Design review of a nanobody against a DUF2508 domain-containing protein

The target, a Bacillota DUF2508 domain-containing protein or one domain of it: MENALSTYIGKLTGRFSGIKNSIKSEDTGRESQEMLECVQKAMTEWCEAEKFFENVSEPELVDYAIFRIEACKKRYMYLLKKAKDMGIKVDL

The starting nanobody: QVQLQESGGGLVQAGGSLRLSCAVSGIIFSDAYLYWYRQAPGKQRELVAIITPLGSTIYADSAKGRFTISRDNTKNTVYLQMDNLKPEDTAVYYCNAIGNGRRYWGQGTQVTVSS

The site was largely helical. It included the target's hydrophobic L5, Y8, F53, V62, I66, F67 and I69, acidic E50, D63 and E70, basic K73 and K74, and a loop from V56 to E58. All structures and binding outcomes here were computed, not measured. Replacements are always in the binder, numbered sequentially rather than by an antibody scheme.

The first candidate made S56->F/I98->W, in CDR2 and CDR3 of the starting design, whose position on the target was uncertain. It was predicted to bind less strongly than that incumbent. The added aromatic bulk produced no reliable pose, so contacts could not explain the result.

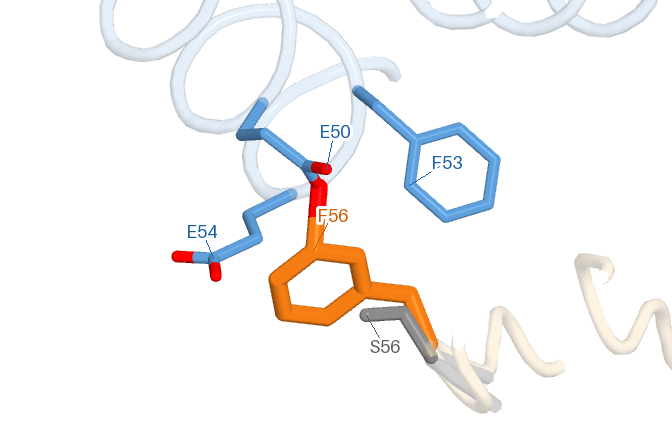
S56->F near target E50, F53 and E54, with the old binder laid onto the new pose (old side chain gray, new orange, target residues blue). These views use one predicted model apiece and draw its polar contacts as dashes; the text counts only contacts that most of the models share.

Y33->N/Y35->F changed two CDR1 tyrosines with no established contacts. This variant was predicted to be a worse binder than the incumbent. It had lost a ring at 33 and a hydroxyl at 35, but its placement was too uncertain to blame either.

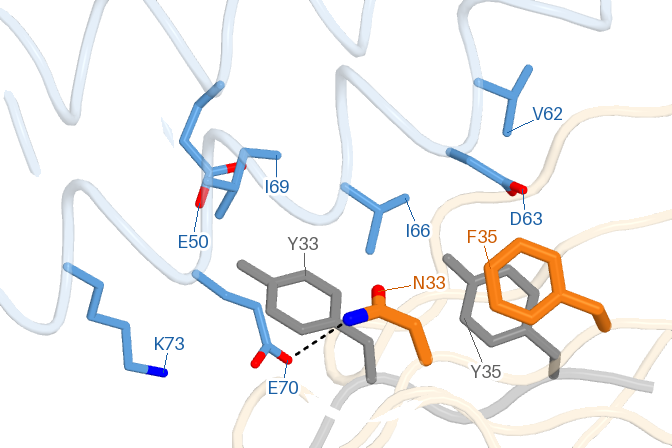
Y33->N/Y35->F with target D63, I66, I69 and E70.

T52->F/G101->Y put rings in place of small CDR2 and CDR3 residues, again without known partners. Its computed affinity was lower than the incumbent's. No dependable pose emerged to suggest why.

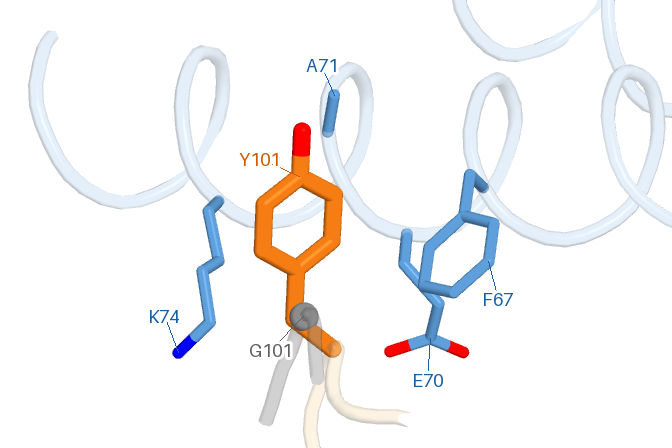
G101->Y with target F67, E70, A71 and K74.

Y33->F/I50->V trimmed a hydroxyl from CDR1 and a methyl group from CDR2, where contacts were still undefined. The binder bearing them was predicted to engage the target far more tightly, and became the incumbent. A credible pose appeared, with F33 against target I66, I69 and E70, and V50 against target F53 and V62. Slightly smaller, nonpolar side chains may have let the binder settle onto this hydrophobic patch, though neither replacement was tested alone.

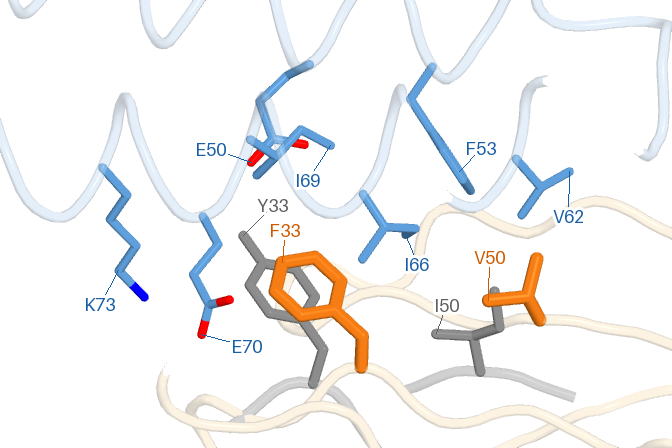
Y33->F/I50->V with target F53, V62, I66, I69 and E70.

F33->R/G99->L replaced the ring lying on target I66, I69 and E70, and a CDR3 glycine that grazed target E70. With these, predicted affinity fell sharply. The pose became unreliable, perhaps because a charge suited the isoleucines poorly or because leucine crowded position 99.

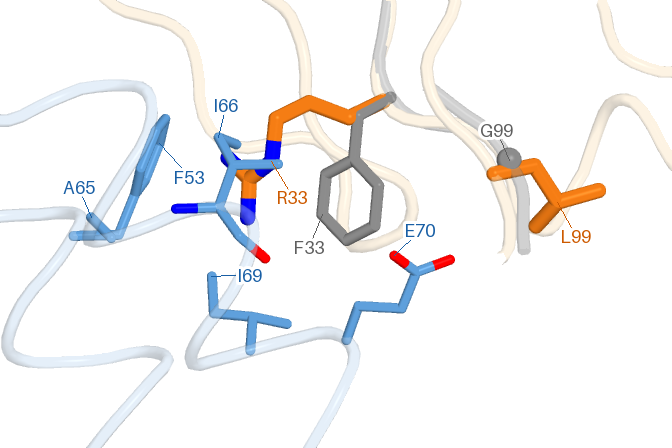
F33->R/G99->L near target I66, I69 and E70, with the variant laid onto the earlier design's pose.

F33->I/L54->K changed the same ring and a CDR2 leucine that touched target L5 and E50. The variant was expected to bind much less strongly than the incumbent. It could not be placed with confidence. Isoleucine may have lacked the ring's broad face, and any attraction between lysine and target E50 did not rescue the pair.

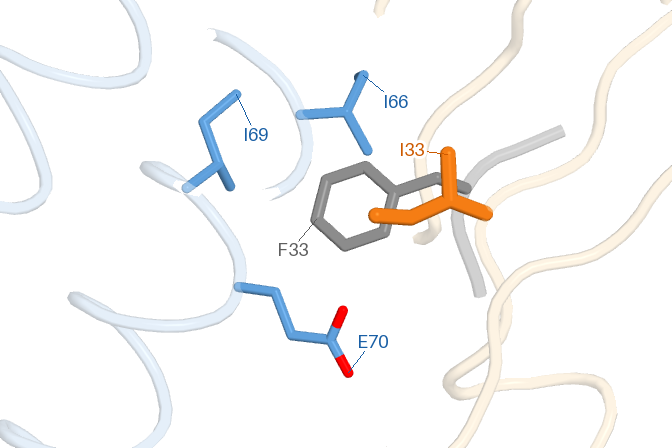
F33->I with target I66, I69 and E70.

I58->Y/G99->A altered a CDR2 isoleucine resting on target F53, V56 and V62, and the glycine beside target E70. This variant was a better predicted binder and became the incumbent, retaining F33 and V50. Y58 kept the old contacts and reached target P59, A99 still only brushed target E70, and V50 traded target V62 for I66. The ring's wider coverage was a plausible cause, although alanine might also have steadied CDR3.

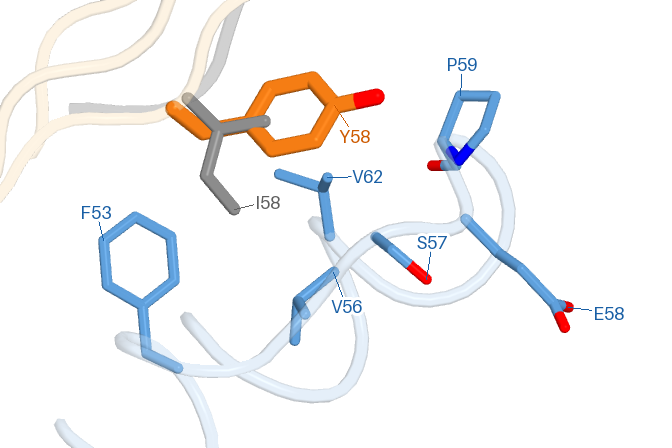
I58->Y with target F53, V56, P59 and V62.

Y35->R/L54->N replaced a tyrosine that lay against and hydrogen-bonded to target D63, and the leucine, now touching target L5, Y8 and E50. Modelled affinity was lower than the incumbent's. R35 formed a salt bridge with target D63 and N54 a hydrogen bond to target E50, while binder I98 and R103 gained contacts with target I66 and F67, respectively. These apparently did not repay the packing lost at both replaced positions, between V50 and target I66, and between Y58 and target P59.

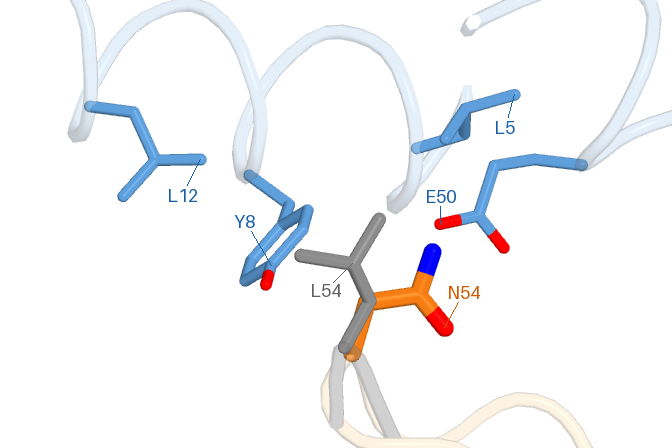
L54->N with target L5, Y8, L12 and E50.

L54->V/Y58->L shrank that leucine and the tyrosine spanning target F53, V56, P59 and V62. The modelled binder engaged the target far less tightly than the incumbent. V54 retained only target Y8, L58 fell short of target P59, and V50 left target I66. Hydrophobicity without sufficient reach seemed inadequate.

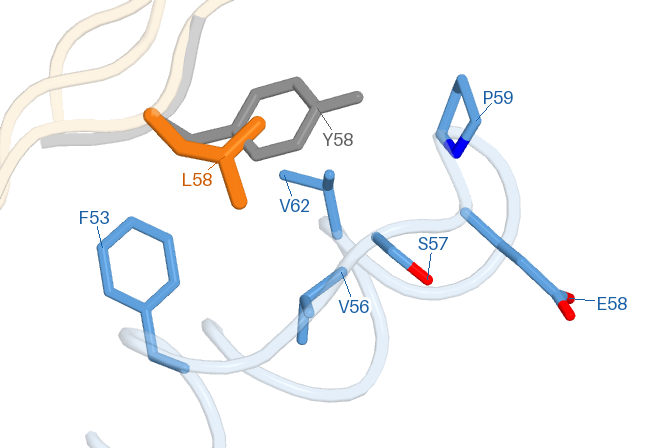
Y58->L with target F53, V56, P59 and V62.

V50->L/G101->E changed the valine against target F53 and I66, and a glycine whose backbone hydrogen-bonded to target E70. Expected affinity dropped steeply. No trustworthy pose remained. Leucine may have overfilled the space, as the original isoleucine might have, or the new glutamate may have repelled target E70.

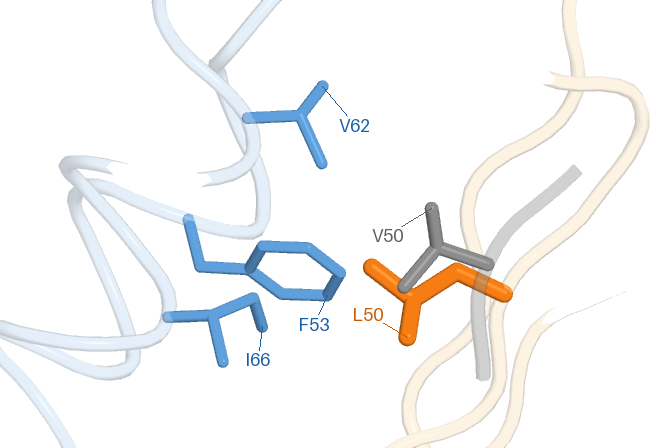
V50->L with target F53, V62 and I66.

T52->A/T57->V replaced two CDR2 threonines, the first resting on target F53 and the second skimming it. The variant was predicted to bind much less strongly. A52 kept only a glancing contact, V57 had no persistent partner, and target I66 lost binder V50 while gaining binder Y35. Thinner coverage of target F53 was a likely cost.

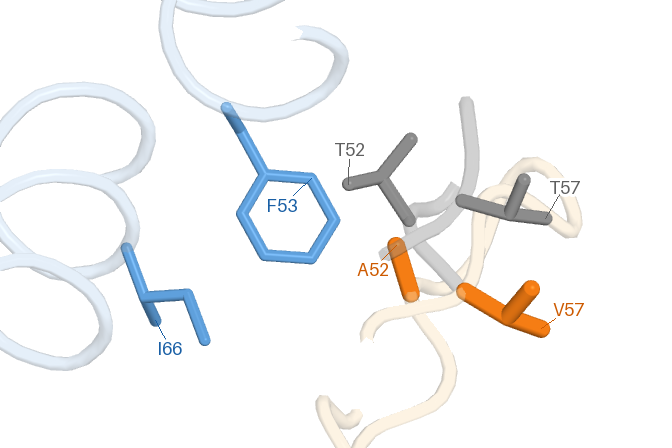
T52->A/T57->V with target F53 and I66.

L54->I/R103->W changed the leucine on target L5, Y8 and E50, and a CDR3 arginine salt-bridged to target D63. By prediction, this was a far worse binder than the incumbent. I54 exchanged target Y8 for I9, and W103 lay against target D63 and F67. The ring could not balance the acid's charge, which may have mattered alongside the altered fit at 54.

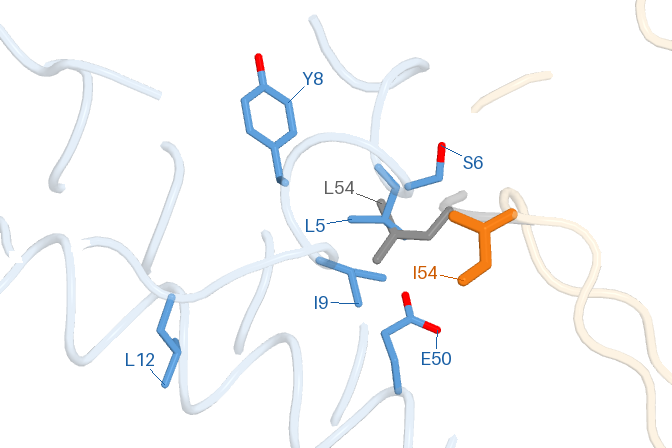
L54->I with target L5, Y8, I9 and E50.

D31->L/R103->K replaced the CDR1 aspartate paired with target K73 and the arginine paired with target D63. The variant's predicted affinity was far below the incumbent's. K103 kept its salt bridge, but L31 merely grazed target K73. The backbone hydrogen bonds from binder N100 and G101 to target E70 disappeared, as did the contact between V50 and target I66. A lost charge pair and a shifted CDR3 could both have contributed.

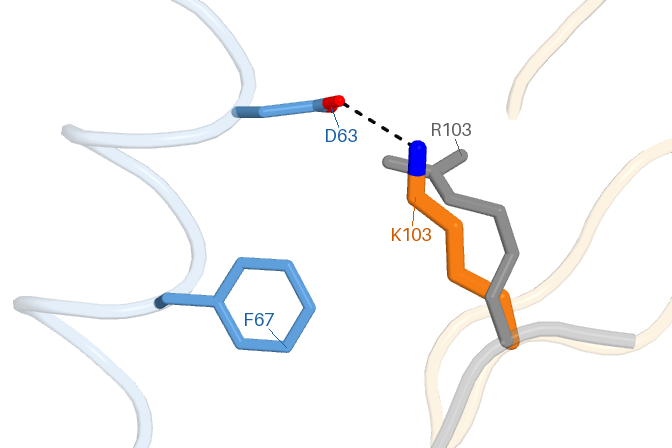
R103->K with target D63 and F67.

Y58->R/A99->V changed the ring on target F53, V56, P59 and V62, and the alanine bordering target E70. The resulting binder was predicted to engage less tightly. R58 still touched target F53 and hydrogen-bonded to the backbone of target E54 and V56, but gave up P59 and V62. V99 made only slight contact, V50 moved from target I66 to V62, and I98 gained target I66. Hydrogen bonds again seemed a poor exchange for nonpolar coverage.

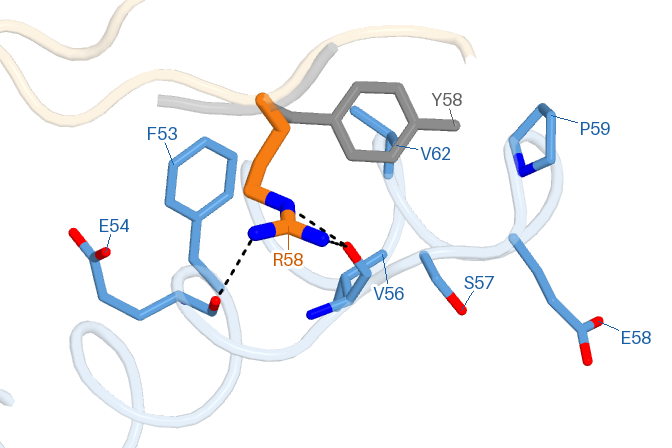
Y58->R with target F53, E54, V56, P59 and V62.

L54->D/G55->Y replaced the leucine on target L5, Y8 and E50 and its neighbouring glycine, which had no lasting contact. Computed affinity fell. D54 sat close to the like-charged target E50, Y55 found no partner, and binder D31 lost its salt bridge to target K73. Repulsion and lost packing were plausible reasons.

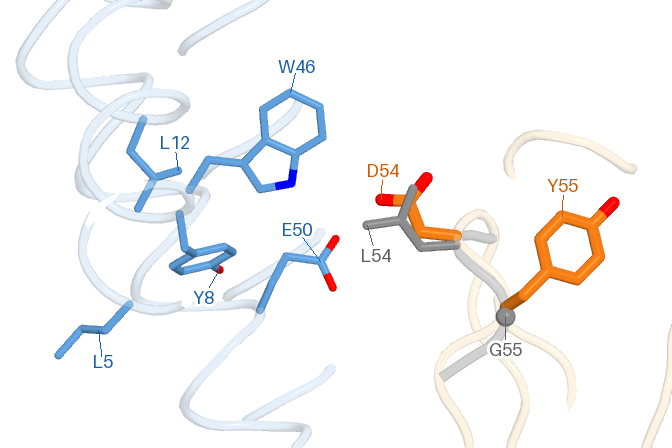
L54->D/G55->Y with target L5, Y8, W46 and E50.

T57->G/I98->V shortened the threonine skimming target F53 and the CDR3 isoleucine against target F67. The variant was expected to bind far less strongly. It adopted a different pose, with G57 making no stable contact and V98 just reaching target D63. Lost support at target F67 or a more flexible CDR2 may have caused the shift.

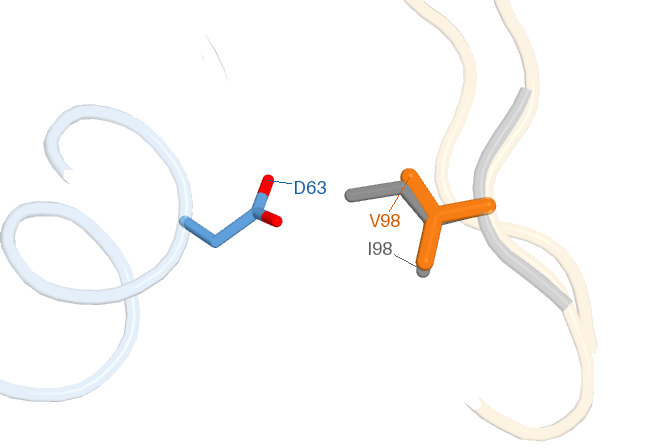
I98->V near target D63, with the old binder laid onto the new pose.

S56->I/R103->W replaced a CDR2 serine against target F53 and the arginine paired with target D63. This too was predicted to be a much worse binder than the incumbent. Its pose was unresolved. Tryptophan at 103 had kept a pose in the earlier pairing, so bulk at 56 may have compounded the loss of charge.

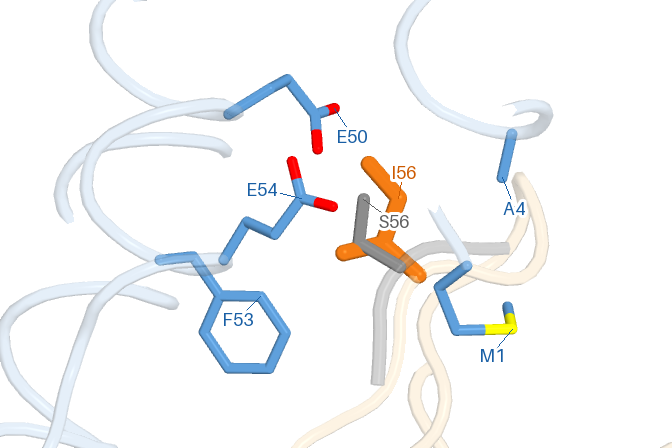
S56->I with target E50, F53 and E54.

The best design overall carried Y33->F/I50->V/I58->Y/G99->A. It had a confidently modelled interface and was predicted to bind far more strongly than the start.

Its sequence: QVQLQESGGGLVQAGGSLRLSCAVSGIIFSDAFLYWYRQAPGKQRELVAVITPLGSTYYADSAKGRFTISRDNTKNTVYLQMDNLKPEDTAVYYCNAIANGRRYWGQGTQVTVSS

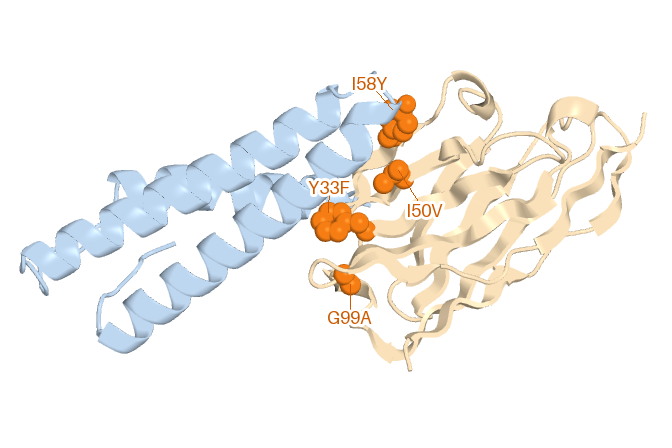
The final complex, with the target pale blue, the binder pale orange and side chains differing from the start as orange spheres.

Because replacements came in pairs, preferences at single positions remain inferences. The predictions favored a closely fitted hydrophobic centre: phenylalanine at binder position 33 over target I66 and I69, compact valine at 50 against target F53 and I66, and tyrosine at 58 stretching from target F53 to P59. Binder T52 and S56 also covered target F53, framework L47 met target V62, and I98 met target F67. Leucine at 54, against target L5 and Y8, was preferred in every comparison, and position 99 fared best with alanine.

Around that centre, the predictions favored keeping the polar partners: binder D31 with target K73, binder Y35 and R103 with target D63, the backbone of binder N100 and G101 with target E70, and N100 also with target K74. They argued against acids near target E50 or E70, extra bulk at binder positions 50 and 56, shorter side chains at 52 and 98, and giving up fitted nonpolar contact for a new hydrogen bond or salt bridge.